Designing a nanobody against Rickettsia prowazekii RP549

The target, from the uncharacterized protein RP549: MKEKNILFFFSFLINYLDNLSKNFCFRDYISFELNLLAETGYKLDLTKCCVSHVTTDLTYVSPKSARALSYKVGKPYRDKLLILPKFLLAKDSEITLEEKKQALTLTNYFFNRYLFHNNRQVKAREEFIEYITNI

The starting nanobody: EVQLVESGGRLVRTGGSLRLSCAASGYTFSLKPMGWFRQAPGKEREVVAAISMTGSSTWYADSVKGRFTISRDNAKNTVYLQMNSLKPEDTAVYYCARGWIQVGGFGDSEWYDYWGQGTQVTVSS

Folding the sequences together gives this model.
């Protein structure tokens, strides 16, 4: 399972790089990472709060369940939760610097927990992100 | 730049079958999920079927489960909708749509960012 997941990651990353346009798009890159997590069995579920089932005011992601939580439900536990960047819920919104950090923190957590087996892979992704964000 | 071109819509009789195709270009097809929407006269556009970027997962609206099958050929940049046991209520313009992110169910239009121009399917009694 884990070796198969690593092979899927590298094959999709190579395909992404072969088709990278001259203009880097952060939304497209974060979407690629979340789509890859979904295909390897670690799909986030951001459609509704996993406790209250509301579909509005989704603010956090549980690192244990990979599911969204509303502001009201998640607020008492926010120190143990990941932030749900708002642009993931609105396909055409501008992405702030804070939202970029939130998104990378979110994908970094799940990649490191489920897909990467060693620190070399973690550092390689970090260097790649630094490179493409300066284009 | 993103283009989605549907084909295959036509008049068919109740109980008949039809296969829709959607040719995609202007982006890396294999890295995005896809869906089929439909819009009947006087109704809101609804997603009827969706497929993940590798085809490992599919989703269907309850109204078409067991009758419609979505598939994709990533080598040909094409997504298909096989429609069997067609009913008059399936009459609609059918749209191919590109999903932008796989973070939950496929059944809501907010997870899609591009639509084609549509192809008309008419099911006669």
């Amino acid at each position: 399972m884990k070796e198969k997941n690593i092979l899927f990651f590298f094959s999709f990353l190579i395909n992404y790089l072969d088709n990278l346009s001259k203009n880097f798009c952060f939304r497209d890159y974060i979407s690629f990472e979340l789509n890859l997590l979904a295909e390897t069995g670690y799909k986030l579920d951001l459609t509704k709060c996993c406790v209250s089932h509301v579909t509005t005011d989704l603010t956090y992601v549980s690192p244990k369940s990979a599911r969204a939580l509303s502001y009201k439900v998640g607020k008492p536990y926010r120190d143990k939760l990941l932030i749900l960047p708002k642009f993931l819920l609105a396909k055409d919104s501008e992405i702030t610097l804070e939202e970029k950090k939130q998104a990378l923190t979110l994908t970094n957590y799940f990649f490191n927990r489920y897909l990467f087996h060693n620190n070399r892979q973690v550092k390689a992704r970090e260097e790649f992100i630094e490179y493409i964000t300066n284009i | 730049e993103v283009q989605l071109v549907e084909s295959g819509g036509r008049l068919v009789r109740t109980g008949g079958s039809l296969r829709l195709s959607c040719a995609a270009s202007g982006y890396t097809f294999s890295l995005k999920p896809m869906g089929w929407f439909r819009q009947a006269p006087g109704k809101e556009r609804e997603v009827v079927a969706a497929i993940s970027m590798t085809g490992s997962s599919t989703w269907y609206a309850d109204s078409v489960k067991g009758r419609f099958t979505i598939s994709r050929d990533n080598a040909k940049n094409t997504v298909y909708l096989q429609m069997n046991s067609l009913k008059p209520e399936d009459t609609a313009v059918y749209y191919c749509a590109r999903g932008w992110i796989q973070v939950g169910g496929f059944g809501d239009s907010e997870w899609y960012d591009y639509w084609g121009q549509g192809t008309q399917v008419t099911v006669s009694s």

The site is largely helical. It offers the target's hydrophobic Phe12, Leu34 and Leu88, polar Ser31 and Asn35, and acidic Asp28 and Glu39, with loops around Leu46 and Lys91 alongside. All three binding loops of the nanobody, CDR1, CDR2 and CDR3, reach it. Residues are numbered sequentially along each chain, not by an antibody scheme.

Every structure and outcome here is computed, so the effects are plausible but have not been measured. Each design is built on and compared with the working design, the best so far.

What happens with E110D, which shortens a CDR3 glutamate that only grazes the target's Leu89 and Lys91?

Prediction: The design is a poorer predicted binder. Asp110 brushes only Lys91, and the binder's distant Leu31 loses contact with target Phe12 and Asn35. The local contacts do not explain this.

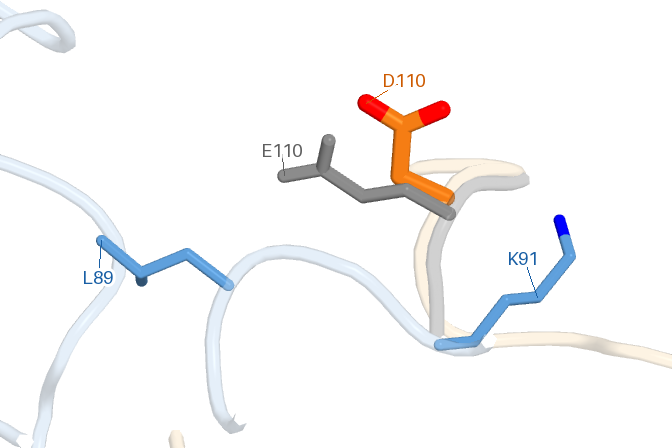
E110D beside target Leu89 and Lys91, with the old side chain gray, the new one orange and target residues blue. These views use one predicted model apiece and draw its polar contacts as dashes; a bond that most other predictions lack is treated as absent in the text.

What about T28A, G104Y, W111V and D113Y together? The binder's Thr28, Trp111 and Asp113 rest against target Asn19, Thr47 and Lys91 respectively, while the Gly104 backbone hydrogen-bonds to target Lys43 and Leu44.

Prediction: This is a far poorer predicted binder, with no reliable placement on the target. No single mutation can be blamed.

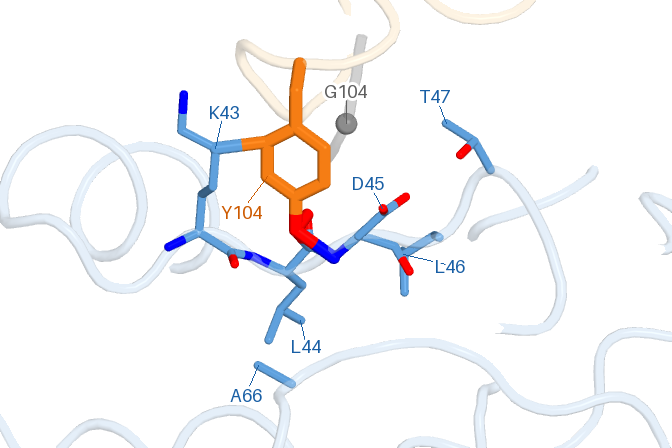
G104Y near target Lys43, Leu44, Leu46 and Thr47.

Tyr112 in CDR3 scarcely reaches the target's Lys91. What does the larger ring of Y112W do?

Prediction: It gives a poorer predicted binder. The Trp112 backbone hydrogen-bonds to Lys91, but the binder's Leu31 lets go of target Phe12 and Asn35. Those losses may outweigh a gain at the rim.

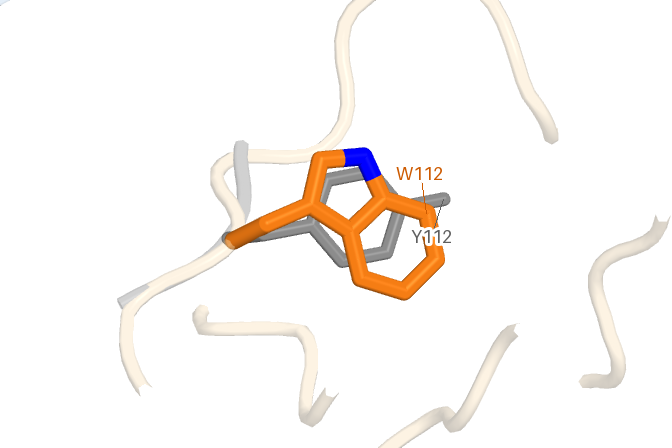
Y112W, with no target residue near enough to be drawn.

Trp100 in CDR3 lies against target Arg27, Leu88 and Lys91, and its backbone hydrogen-bonds to target Ser31. How does W100Q fare?

Prediction: The result is a far poorer predicted binder whose position is uncertain. Glutamine probably cannot replace the broad surface that a ring offers to leucine and to the long stems of arginine and lysine.

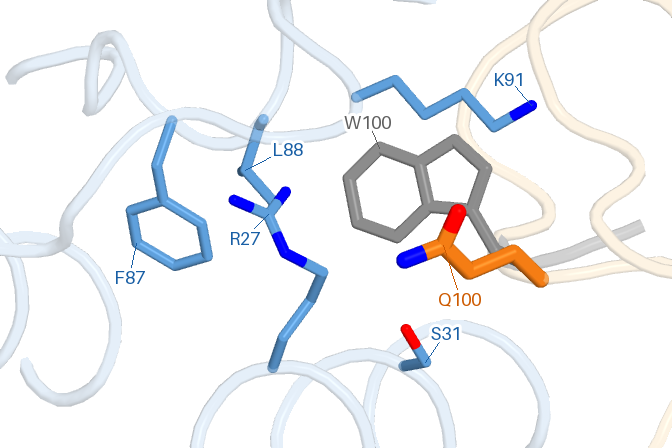
W100Q among target Arg27, Ser31, Phe87, Leu88 and Lys91.

Val103 in CDR3 touches the target's Leu34 and Leu46. What if V103T exchanges a methyl group for a hydroxyl?

Prediction: It is probably a poorer predicted binder. Thr103 keeps Leu46 but loses Leu34, and neighbouring Gly104 loses its hydrogen bond to target Lys43. A polar group may be ill suited to these leucines.

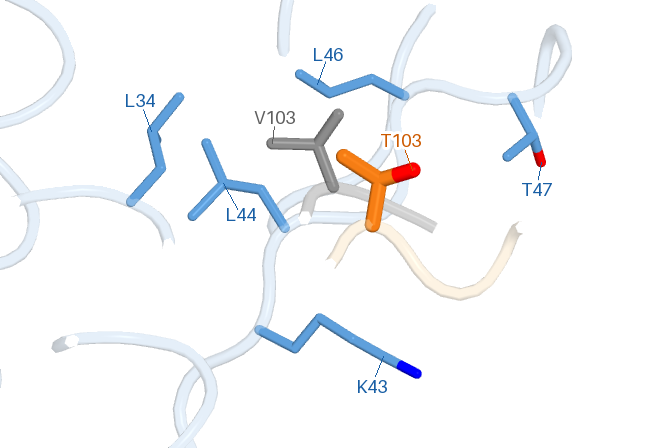
V103T near target Leu34, Lys43 and Leu46.

What follows from combining S30M, L31T, Q102E and G104H? In CDR1, Ser30 hydrogen-bonds to target Asn15, and Leu31 contacts target Phe12, Tyr16 and Asn35. In CDR3, Gln102 bonds to target Asn35 and Glu39, and Gly104 to target Lys43 and Leu44.

Prediction: This is a better predicted binder and becomes the working design. Met30 lies against target Phe8 and Phe12, and Thr31 against target Phe12 and Phe32. His104 meets target Leu46 and hydrogen-bonds to the backbone of target Leu88. Glu102 keeps the backbone bond to Asn35, though its charge sits near the similarly negative Glu39. Fuller hydrophobic contact may explain the gain, but the credit belongs to the set.

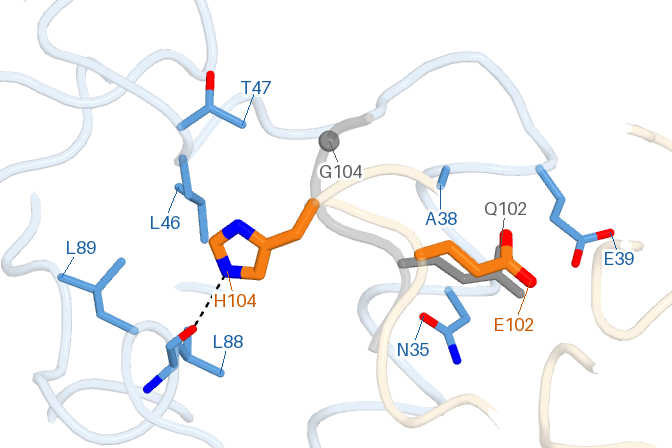
Q102E and G104H with target Asn35, Glu39, Leu46 and Leu88.

How about T54H, R98H, Y112D and D113Q? The binder's Thr54 touches target Phe8 and hydrogen-bonds to target Glu39. Its Arg98 and Tyr112 skim target Asp28 and Lys91 respectively, and Asp113 lies near both.

Prediction: Together they make a far poorer predicted binder. The modelled complex is too uncertain to reveal a cause.

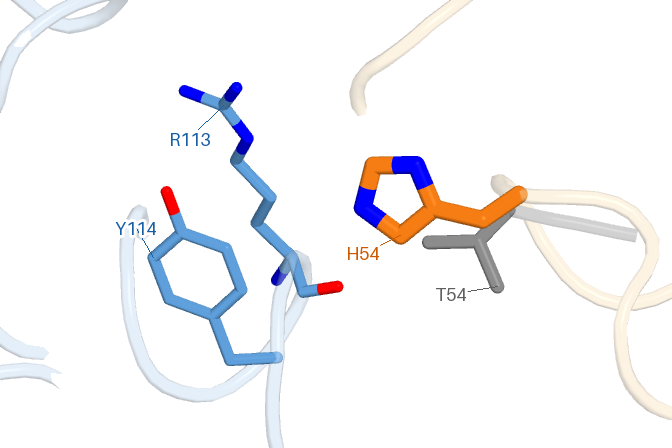
T54H near target Arg113 and Tyr114, with the old binder laid onto the new pose.

Ile101 in CDR3 sits against the target's Ser31 and Leu34. Does moving its branch point with I101L matter?

Prediction: The design is a slightly better predicted binder, and the mutation is carried forward. Leu101 keeps both contacts and also reaches target Leu88, suggesting a closer fit. The binder's Trp100 loses hydrogen bonding to Ser31, which may limit the gain.

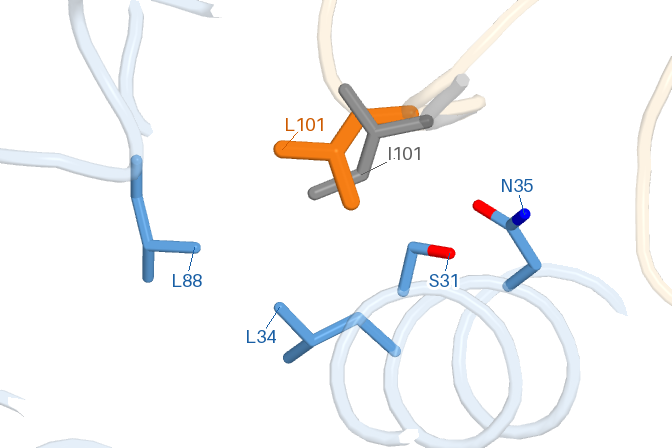
I101L among target Ser31, Leu34, Asn35 and Leu88.

Thr28 in CDR1 now leans on the target's Phe12. What comes of T28L, which is larger and more hydrophobic?

Prediction: A poorer predicted binder results. Leu28 meets target Tyr16 and Asn19 instead, while the binder's Met30 loses target Phe8 and its Thr31 loses Phe12. Leucine seems to draw CDR1 away from these rings.

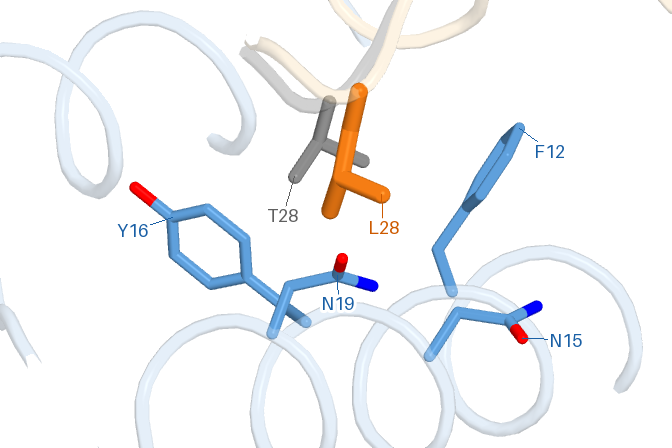
T28L beside target Phe12, Asn15, Tyr16 and Asn19.

The binder's Glu102 presses against target Asn35 and Glu39, placing acid beside acid. What happens when E102L removes its charge?

Prediction: The design is a far poorer predicted binder. Leu102 makes backbone hydrogen bonds to target Asn35 and Lys43, but the packing on Asn35 and Glu39 disappears, and CDR1 loses phenylalanine contacts. Glutamate's fit may matter more than the apparent repulsion.

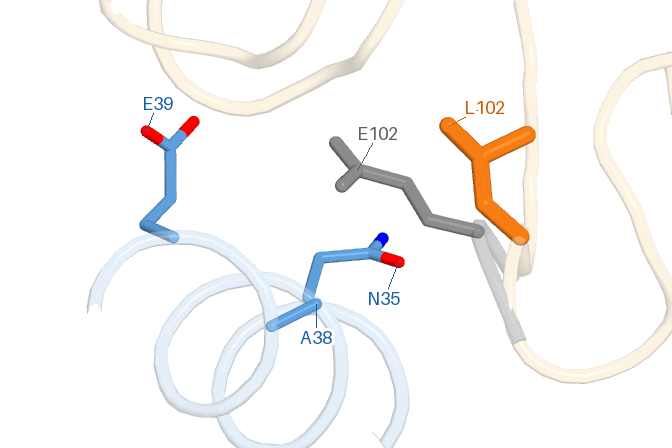
E102L near target Asn35, Ala38 and Glu39.

Arg98 in CDR3 makes only glancing contact with the target's Asp28. What should we expect of R98K, which keeps the positive charge?

Prediction: It is a far poorer predicted binder. Lys98 has no stable target contact, and CDR1 trades contacts with target Phe8 and Phe12 for Asn15, Tyr16 and Asn19. Arginine might support the loops' shape, but its target contacts do not explain so large an effect.

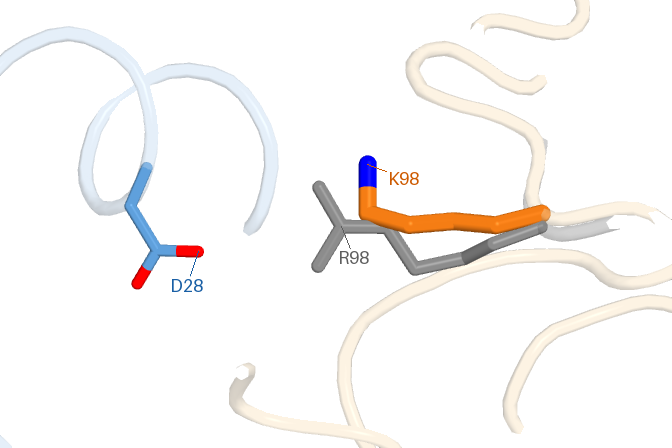
R98K beside target Asp28.

Lys32 in CDR1 forms a salt bridge with target Asp28 and a hydrogen bond with target Ser31. How does the neutral replacement K32Q compare?

Prediction: It yields a better predicted binder and joins the working design. Gln32 hydrogen-bonds to Ser31 and the Asp28 backbone, while the binder's Arg98 takes over the salt bridge. Glutamine may help by freeing the acid for arginine while still holding the helix.

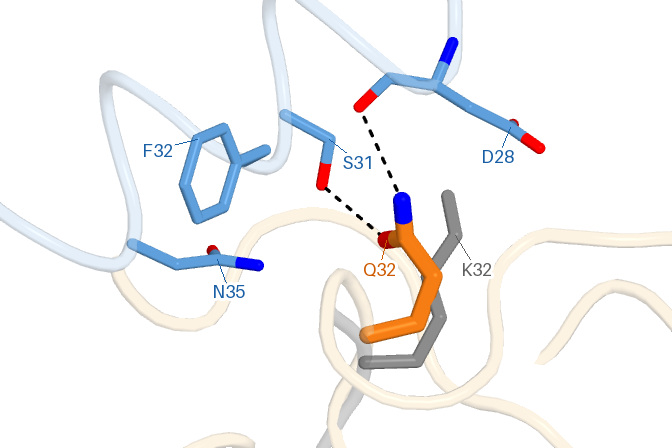
K32Q with target Asp28, Ser31, Phe32 and Asn35.

What do M30S, Q32Y, L101V and E102G do together? Met30 covers target Phe8 and Phe12, and Gln32 bonds to target Asp28 and Ser31. Leu101 meets target Ser31, Leu34 and Leu88, and Glu102 meets target Asn35 and Glu39.

Prediction: They produce a far poorer predicted binder with no dependable pose. Trimming several interface side chains while enlarging another probably spoils the fit, though the effects cannot be separated.

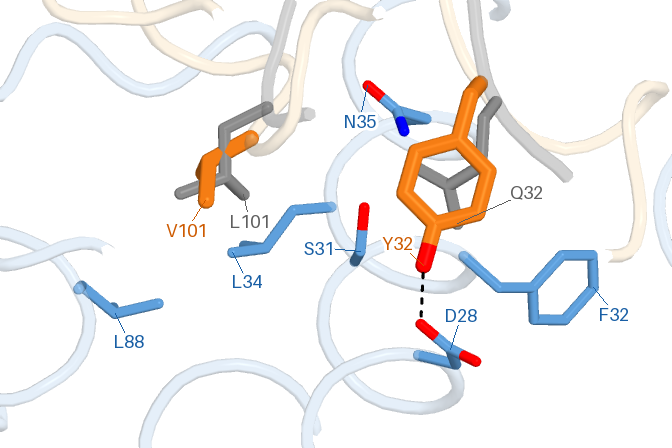
L101V and Q32Y among target Asp28, Ser31, Leu34 and Leu88.

And T28F, T54K, L101Q and Y112D? Thr28 touches target Phe12, and Thr54 target Phe8 and Glu39. Leu101 lies against target Ser31, Leu34 and Leu88, while Tyr112 just reaches target Lys91.

Prediction: This too is a far poorer predicted binder that cannot be placed reliably. Polar glutamine among leucines is one possible cause of several.

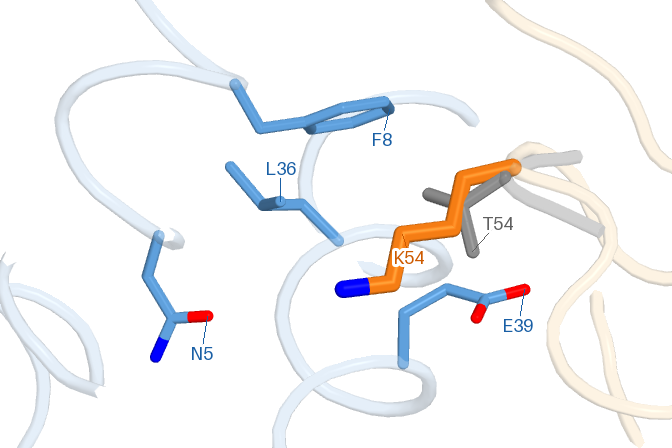
T54K near target Asn5, Phe8, Leu36 and Glu39.

Thr54 in CDR2 rests on target Phe8 and Glu39 and hydrogen-bonds to the latter. What if T54S removes its methyl group?

Prediction: The design is about as good a predicted binder, and the working design keeps threonine. Ser54 retains the Phe8 contact and the hydrogen bond, so the methyl appears dispensable.

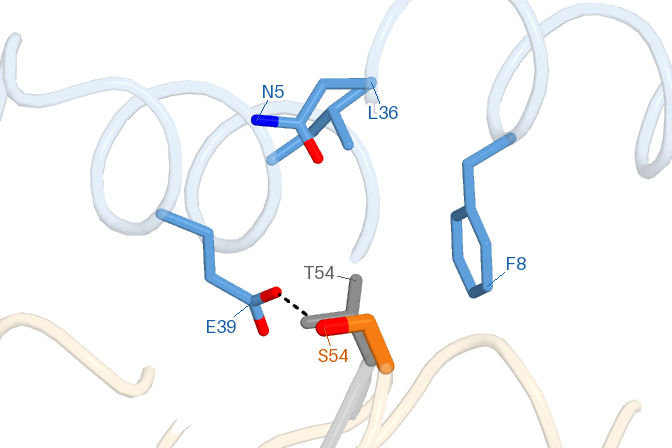
T54S near target Asn5, Phe8, Leu36 and Glu39.

His104 in CDR3 touches target Leu46 and hydrogen-bonds to the backbone of target Leu88. Where does H104M lead?

Prediction: It leads to a poorer predicted binder. Met104 contacts target Leu46, Thr47 and Leu89, but its side chain cannot donate that hydrogen bond, and CDR1 loses contacts with target Phe8 and Phe12. The extra packing apparently fails to compensate.

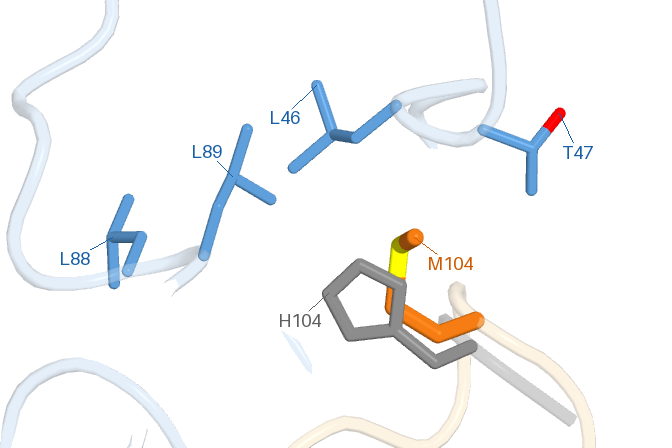
H104M among target Leu46, Thr47, Leu88 and Leu89.

What about E102H, which puts a polar ring where the binder's glutamate lies against target Asn35 and Glu39?

Prediction: This is a poorer predicted binder. His102 keeps only the backbone hydrogen bond to Asn35. Like leucine, it loses the packing on both residues, again suggesting that glutamate's shape suits this spot.

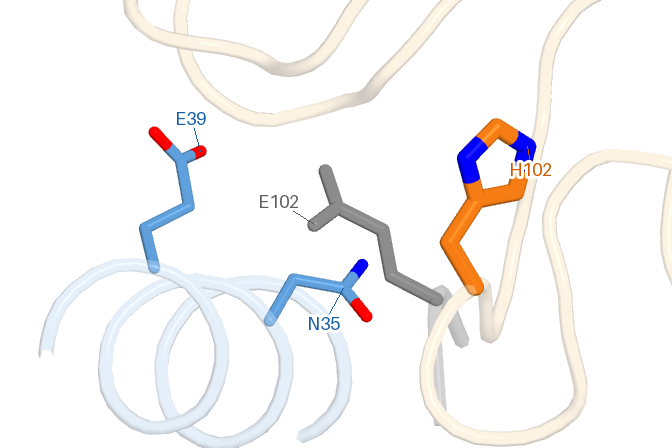
E102H beside target Asn35 and Glu39.

How do T31L, M53W, T54S and W100F fare together? Thr31 touches target Phe12, Phe32 and Asn35, and Met53 target Phe8, Phe32, Asn35, Leu36 and Glu39. Thr54 meets target Phe8 and Glu39, and Trp100 target Arg27, Ser31, Phe87 and Lys91.

Prediction: The combination is a far poorer predicted binder, and its pose shifts. Leu31 reaches target Leu20 instead of Phe12, and Trp53 target Phe9 instead of Phe8. Ser54 still bonds to Glu39, but Phe100 lacks tryptophan's hydrogen bond to the Arg27 backbone. Since T54S alone changes little, the other mutations are likelier causes.

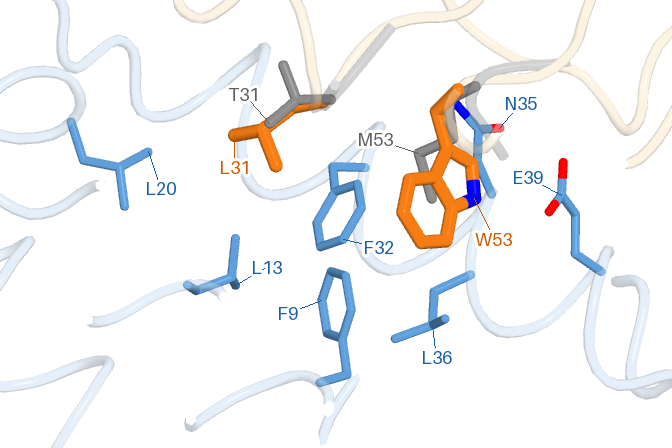
M53W and T31L with target Phe9, Leu20, Phe32, Leu36 and Glu39.

The best design overall carries S30M, L31T, K32Q, I101L, Q102E and G104H. It is a far better predicted binder than the start, with a confidently modelled interface.

Its sequence: EVQLVESGGRLVRTGGSLRLSCAASGYTFMTQPMGWFRQAPGKEREVVAAISMTGSSTWYADSVKGRFTISRDNAKNTVYLQMNSLKPEDTAVYYCARGWLEVHGFGDSEWYDYWGQGTQVTVSS

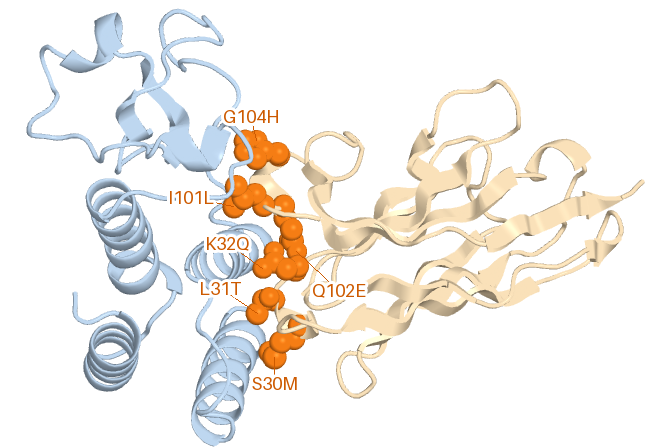
The final complex, with the target pale blue, the binder pale orange and side chains that differ from the start as orange spheres.

So what does this target want from a binder? The predictions favor covering its Phe8, Phe12 and Phe32 with flexible methionines at binder positions 30 and 53 and compact threonines at 28 and 31. They favor small hydroxyl side chains at 52, 54 and 56 around target Glu39, and neutral glutamine at 32 with Arg98 pairing with target Asp28.

In CDR3 they favor tryptophan at 100, leucine at 101 against target Leu34 and Leu88, and probably nonpolar valine at 103. Glutamate is preferred to leucine or histidine at 102, and hydrogen-bonding histidine to methionine at 104.

The predictions argue against pulling CDR1 off the phenylalanines and against making the hydrophobic CDR3 contacts polar. They also discourage treating binder positions 98, 110 and 112 as free to vary, since even conservative mutations at these lightly touching positions give poorer predicted binders.